An aspartate on a strand of the target, a bacterial gene transfer agent family protein, was the landmark of this site: it offered both a charge and an accessible backbone beside a largely hydrophobic helical face.

The target sequence: MRDARIELDWADGTYSFRLAWSQLAELQEKCDAGPYVVLDRLRTHQWRVEDISSVIRIGLIGGGLEPAKALILTRRYVEDRPPLESVAYAVGILTAGLMGAPDEPLGEGEAPSPSETASTISPTENSGLAPSTEPEPQ

The starting design, an 86-residue minibinder: SSSSSSELRRFRRGMQILRRLLEELERRSSSESPEAELAAEYLRQIIRIAEKNKGKNISFLIRLAEFYAADARRLLRDDDDDDDDD

Computed backbone of the complex, before any changes:
Amino acid sequence: MRDARIELDWADGTYSFRLAWSQLAELQEKCDAGPYVVLDRLRTHQWRVEDISSVIRIGLIGGGLEPAKALILTRRYVEDRPPLESVAYAVGILTAGLMGAPDEPLGEGEAPSPSETASTISPTENSGLAPSTEPEPQ
Amino acid sequence: SSSSSSELRRFRRGMQILRRLLEELERRSSSESPEAELAAEYLRQIIRIAEKNKGKNISFLIRLAEFYAADARRLLRDDDDDDDDD
């Protein structure tokens, strides 16, 4: 079972973060955007300051911290600091919430190297194999 | 999955890559491209976070590092010829 919970050394200590379904719904309301859109804004430098602080605050609450304490920590360690100190934490926490802890897929990719090169290769030169296929999906 | 030492070696290799990419970004384009300067700052923050969290959540840190390394590589390829800033 994937668990979106992650424990990080952040701010003045070690804190647990989790964005489960109900936290993602709250994030969606706070940021007026779906969680993937929020992640995309964070990744493409188009974030709003509330994208950063909401991911961290709501993640703390989802990880079990009392809401009042999550607000105090977020004010002190996110809002009172340069935003770029917190953006990568927000990206990582939200990515974990949307995708879970990184696991390798157990399914083996059945797709071998592209086999379509066999019938079209003129003997003169091998012009390009299909380059886009990776051996194993994540 | 075979052992935590192989994850640790992967993490260390990723960190070396990030530090190299950061040095290259700083050398080549930080004053000429706001996007490259921002990417460099993100790499500085990822390295800081990874060092603060070494010894835990290594898979998370690897994923984060790989994500930002891909952006840095893209920017460094775009800067091979020192294109105009926008």

All structures and outcomes here were predicted by computer, and none has been tested experimentally.

At the outset, the binder's K52, N53 and K56 gathered around that aspartate, target D9. Binder helix 2 ran across target L84, E85 and Y89, while helix 3 set F60 and L64 near target G92 and F67 against target R43. Each trial made one or more swaps in the parent, the best design up to that point.

## Trial 1: Q45W/R48K

Q45W/R48K had a strongly negative predicted effect. On helix 2, Q45 had rested against target L84 and E85, and R48 had grazed E85. The variant could not be placed reliably on the target. Since lysine preserves the charge, the bulky indole was the likelier culprit, but neither swap was tried alone.

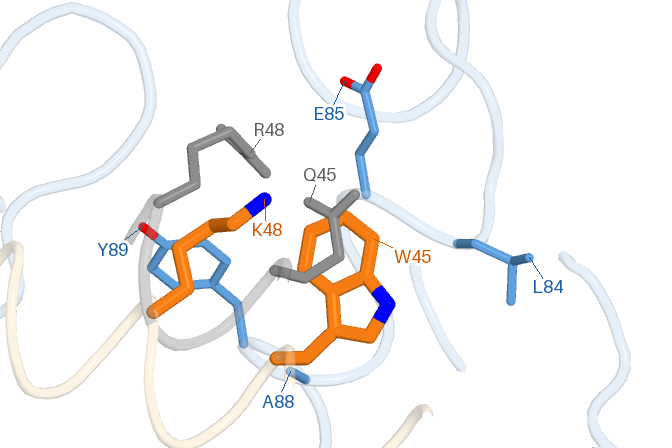
Q45W/R48K near target L84, E85, A88 and Y89, with old side chains in gray, new ones in orange and target residues in blue. Throughout, dashed lines are the polar contacts of just the one model drawn; only those that persist from model to model count as bonds in the text.

## Trial 2: E35I/N53R

For E35I/N53R, the predicted effect was also strongly negative. E35 had made no lasting contact with the target, whereas N53 had lain against target D9 and hydrogen-bonded to its backbone. No dependable binding mode remained. Arginine looks attractive beside an aspartate, but it may have been too long to keep that backbone bond. A cost from E35I could not be excluded.

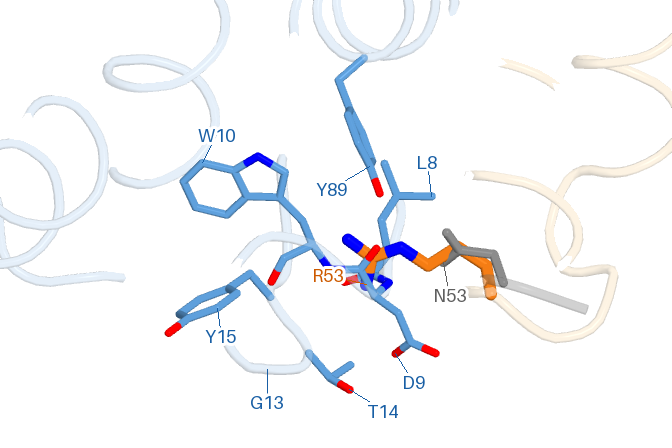
N53R overlaid on the parent's pose, near target L8, D9, W10 and Y89.

## Trial 3: E41D/L64M

The predicted effect of E41D/L64M was negative. Binder E41 had leaned on target L84, and L64 had covered target V91 and G92; the variant's placement was uncertain. Aspartate may have fallen short of L84, or methionine may have fitted the shallow surface over the glycine less well than leucine.

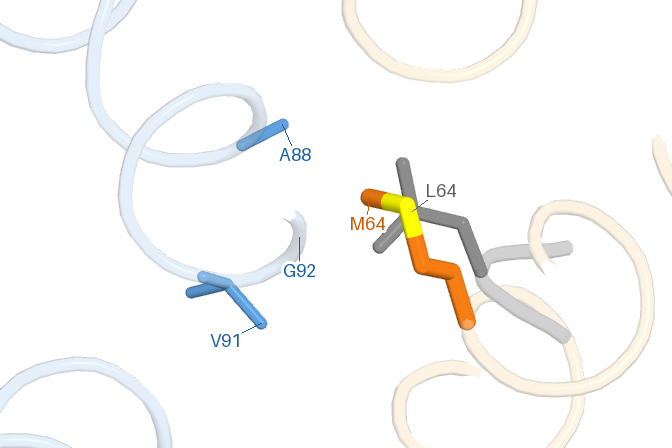
L64M superimposed on the parent's pose, beside target A88, V91 and G92.

## Trial 4: R48F/K52D

Swapping in R48F/K52D produced a large negative predicted effect. K52, late in helix 2, had lain along target D9 and W10, and R48 had been near target E85. No convincing complex emerged. The pair removed positive charge facing acidic residues and put a carboxylate near D9, so poor charge matching was a plausible cause.

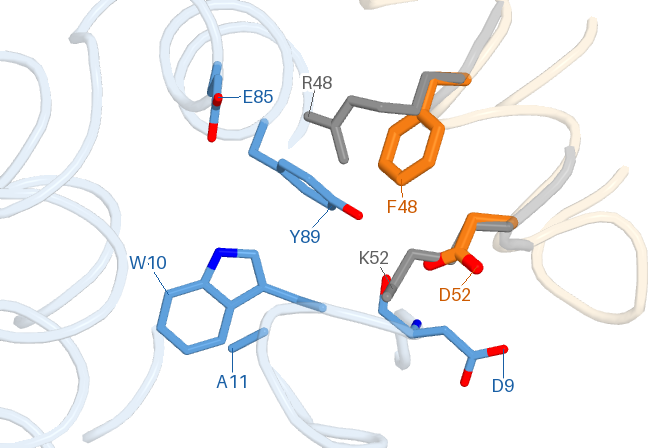
R48F/K52D overlaid on the parent's pose, with target D9, W10, A11, E85 and Y89.

## Trial 5: E41M

On its own, E41M was negative in predicted effect. The glutamate had touched target L84, apparently a good partner for methionine, yet the variant's position was too uncertain to read. The contacts did not explain this loss.

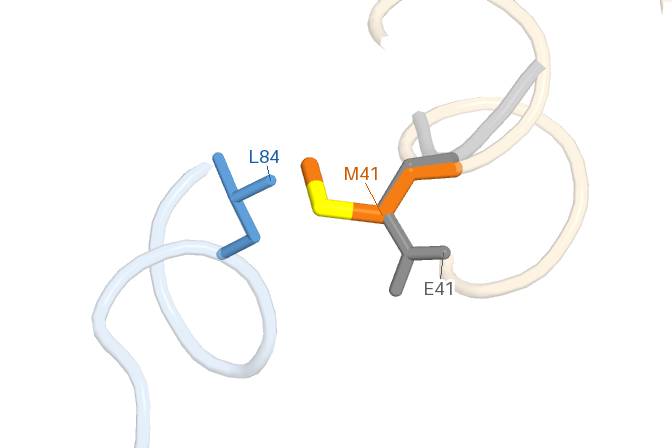
E41M superimposed on the parent's pose, next to target L84.

## Trial 6: F67Y

With F67Y the predicted effect was about neutral, and the parent was kept. Tyrosine lay against target R43 as phenylalanine had. Elsewhere, binder N53 gained a hydrogen bond to target Y89, L64 reached target A88, and N57 traded target I6 for L8. The added hydroxyl apparently found nothing useful to do.

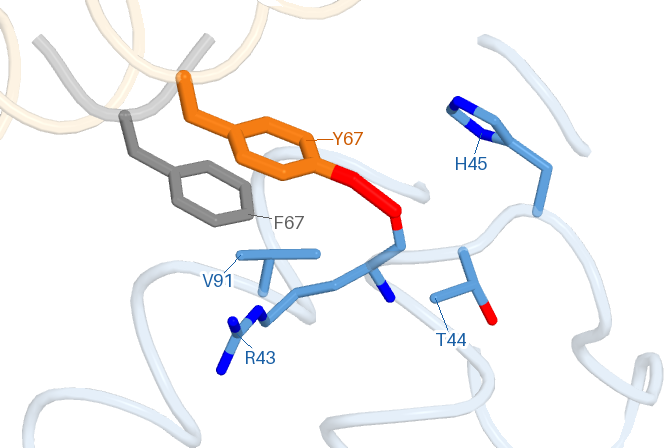
F67Y beside target R43, T44, H45 and V91.

## Trial 7: Y42L

Y42L likewise came out roughly neutral and was not carried forward. On helix 2, Y42 had hydrogen-bonded to target H45 and W47 while touching H45, L84 and V87. Leucine kept only V87, but the binder shifted and its L64 met target A88. The tyrosine's hydrogen bonds thus seemed dispensable here, perhaps because the new packing compensated.

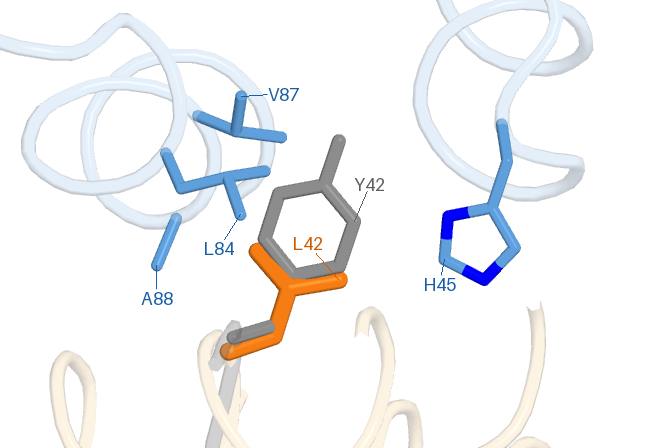
Y42L near target H45, L84, V87 and A88, with the old binder overlaid on the new pose.

## Trial 8: K52N

The single swap K52N had a strongly negative predicted effect. Without the lysine against target D9 and W10, the binder found no reliable seat. Asparagine is uncharged, so repulsion was not needed to spoil this position. Both replacements tried here were short and lacked a positive charge, suggesting that lysine's reach, its charge or both mattered.

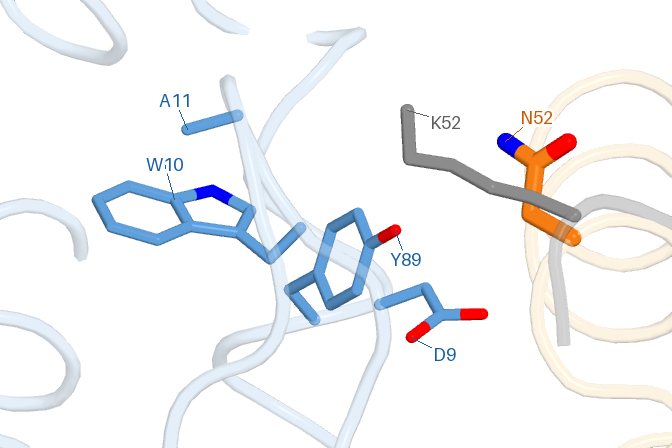
K52N overlaid on the parent's pose, near target D9, W10, A11 and Y89.

## Trial 9: E41M/F67W

Together, E41M/F67W gave a negative predicted effect. The original side chains had met target L84 and R43, respectively, and the new ones could not be located with confidence. Because E41M had already been unfavorable alone, this said little about tryptophan at position 67.

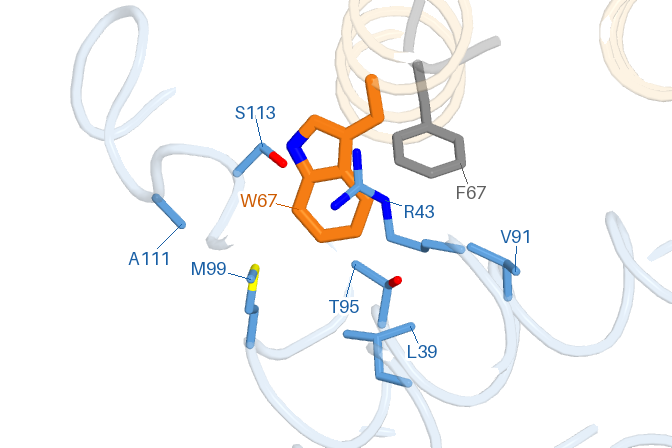
F67W with target L39, R43, V91, T95 and M99.

## Trial 10: Q45F/R63Q

The predicted effect was sharply negative for Q45F/R63Q. Q45 had sat against target L84 and E85, while R63 on helix 3 had only brushed the target between T95 and P102. The variant had no well-defined placement. An aromatic at position 45 again accompanied a large loss, hinting at crowding, although again a second swap could have been responsible.

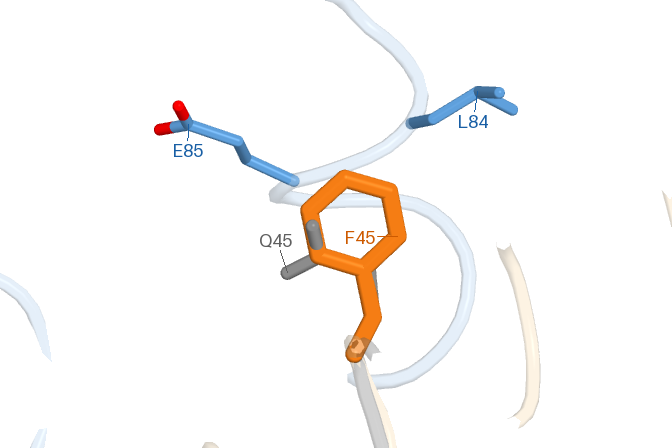
Q45F superimposed on the parent's pose, beside target L84 and E85.

## Trial 11: R48E/F67Y

R48E/F67Y proved strongly negative in predicted effect. In the parent, R48 had skimmed target E85 and F67 had met target R43; the variant gave no trustworthy arrangement. F67Y alone had been neutral, which pointed to R48E, probably through repulsion from E85. A light contact can matter when it carries charge.

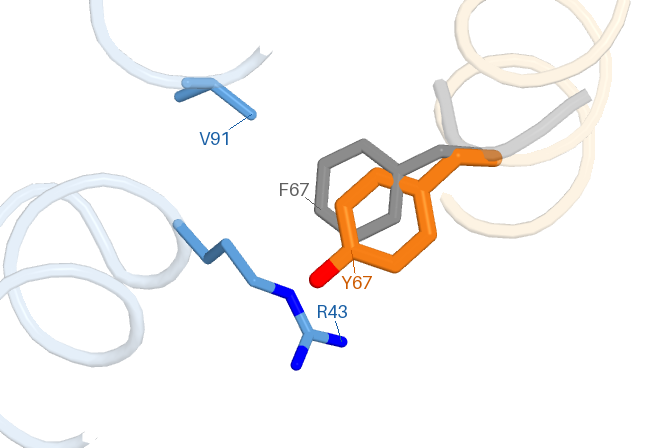
F67Y overlaid on the parent's pose, near target R43 and V91.

## Trial 12: I17Q/I49M

I17Q/I49M had a positive predicted effect, and this variant became the parent. Position 17, on helix 1, made no persistent target contact before or after. On helix 2, I49 had touched only target Y89, whereas methionine also reached L8 and A88. Its longer, unbranched chain probably filled the space between the target's strand and helix, though the two swaps were never separated.

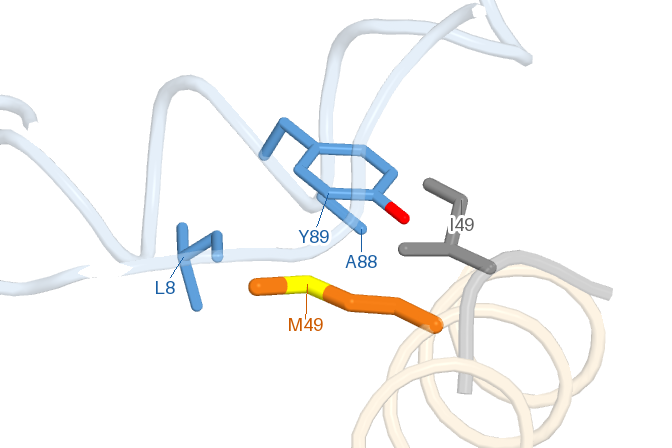
I49M among target L8, A88 and Y89.

## Trial 13: Y68K

Against the new parent, the predicted effect of Y68K was negative. The tyrosine on helix 3 had only grazed target V91, and the lysine lightly touched target R43 instead. The binder shifted, and its Y42 lost the hydrogen bonds to target H45 and W47. The ring may have helped seat the helices, or the added charge may have been unwelcome near R43. The tyrosine stayed.

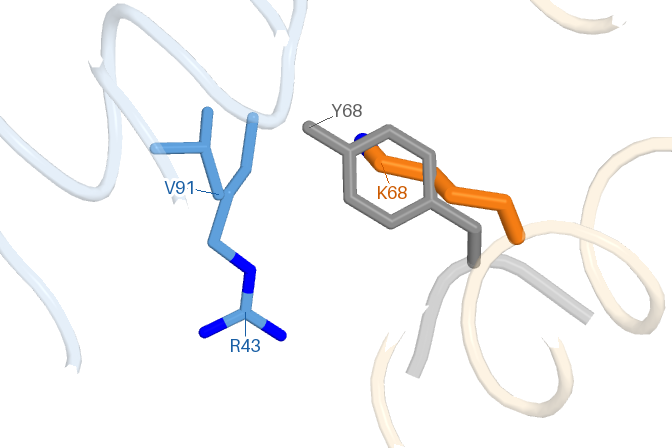
Y68K near target R43 and V91.

## Trial 14: N53Q

For N53Q the predicted effect was positive, and the swap was carried forward. Asparagine had touched target L8 and D9 and hydrogen-bonded to the D9 backbone. Glutamine gave up L8, kept the D9 interactions and added a hydrogen bond to target Y89. One extra methylene seemed to let the same amide bridge strand and helix.

The binder also moved: its S59 met target P102 and made a backbone hydrogen bond with target E104, and L64 settled on target V91. Meanwhile, binder L38 left target H45 and M49 left target L8, so the gain may not have been purely local.

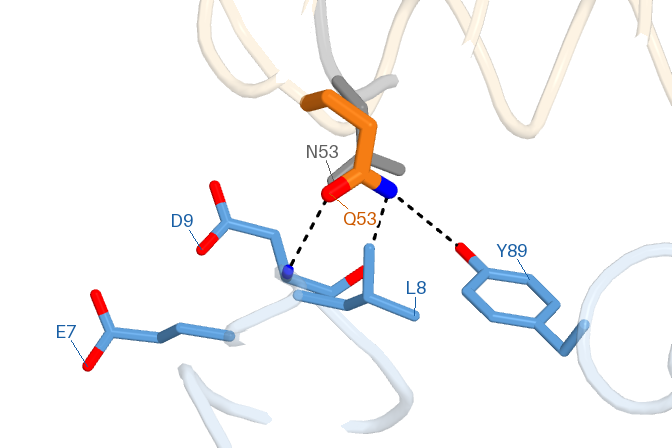
N53Q beside target E7, L8, D9 and Y89.

## Trial 15: F67M

F67M brought a positive predicted effect and joined the parent. Phenylalanine had rested on target R43, and methionine kept that contact while reaching T95. A flexible chain may suit the space between them better than a rigid ring.

As the binder readjusted, L38 regained target H45, Y42 hydrogen-bonded to the backbone of target L42, and R63 to that of target G100. Binder Y42 and D71 both lost their hydrogen bonds to H45.

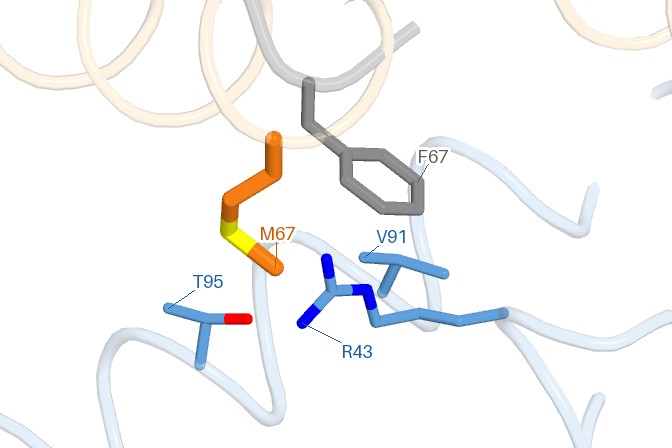
F67M with target R43, V91 and T95.

## Trial 16: Y42E/R63E

Y42E/R63E was negative in predicted effect, so the parent stood. Binder Y42 had touched target H45, L84 and V87 and hydrogen-bonded to target W47 and the L42 backbone; glutamate touched and bonded to H45 alone. At position 63, glutamate lost the bond to target G100 and scarcely reached P102, where arginine had rested. The binder shifted, and M67 came off target T95. Lost hydrophobic cover at 42 and lost reach or charge at 63 were both plausible causes.

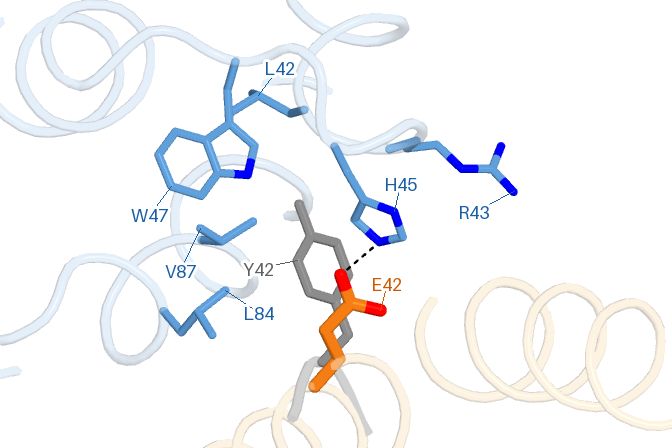
Y42E near target L42, R43, H45, W47, L84 and V87.

## The resulting design

The best design was the one from trial 15, carrying I17Q/I49M/N53Q/F67M. Relative to the start, the combined predicted effect was strongly positive, and the interface was modelled with confidence.

Its sequence: SSSSSSELRRFRRGMQQLRRLLEELERRSSSESPEAELAAEYLRQIIRMAEKQKGKNISFLIRLAEMYAADARRLLRDDDDDDDDD

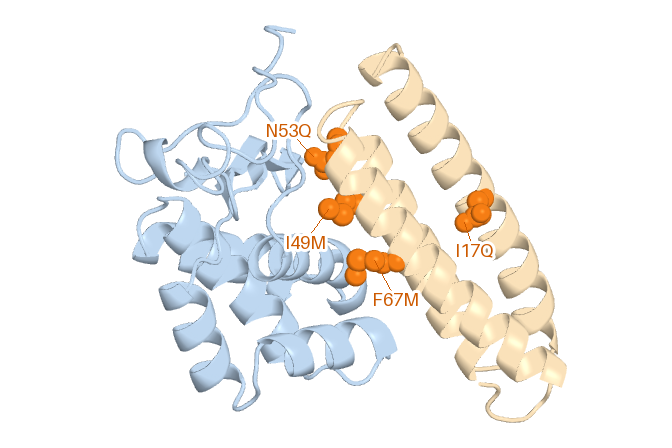
The final complex, with the target in pale blue, the binder in pale orange and side chains that differ from the start as orange spheres.

Around target D9, the predictions favored long polar side chains on the binder: lysine at 52 along D9 and W10, and glutamine at 53 linking the D9 backbone to Y89. The salt bridge from binder K56 to D9 and the hydrogen bond from N57 to the target E7 backbone were also present, though neither position was varied.

Over the target's helical face, they favored flexible hydrophobic side chains: methionine at 67 against target R43 and T95, and probably methionine at 49 against A88 and Y89. Binder F60, L64 and Y68 completed the cover around target V91 and G92. Position 42 accepted tyrosine or leucine by target V87, while binder E41, Q45 and R48 were best left in place near target L84 and E85, as was R63 near G100 and P102.

The predictions disfavored short replacements for binder K52, methionine at 41, lysine at 68 and, by inference, an acid at 48. Aromatics at 45, arginine at 53 and acids at 42 and 63 also looked worth avoiding, with less certainty because each was tried only alongside another swap.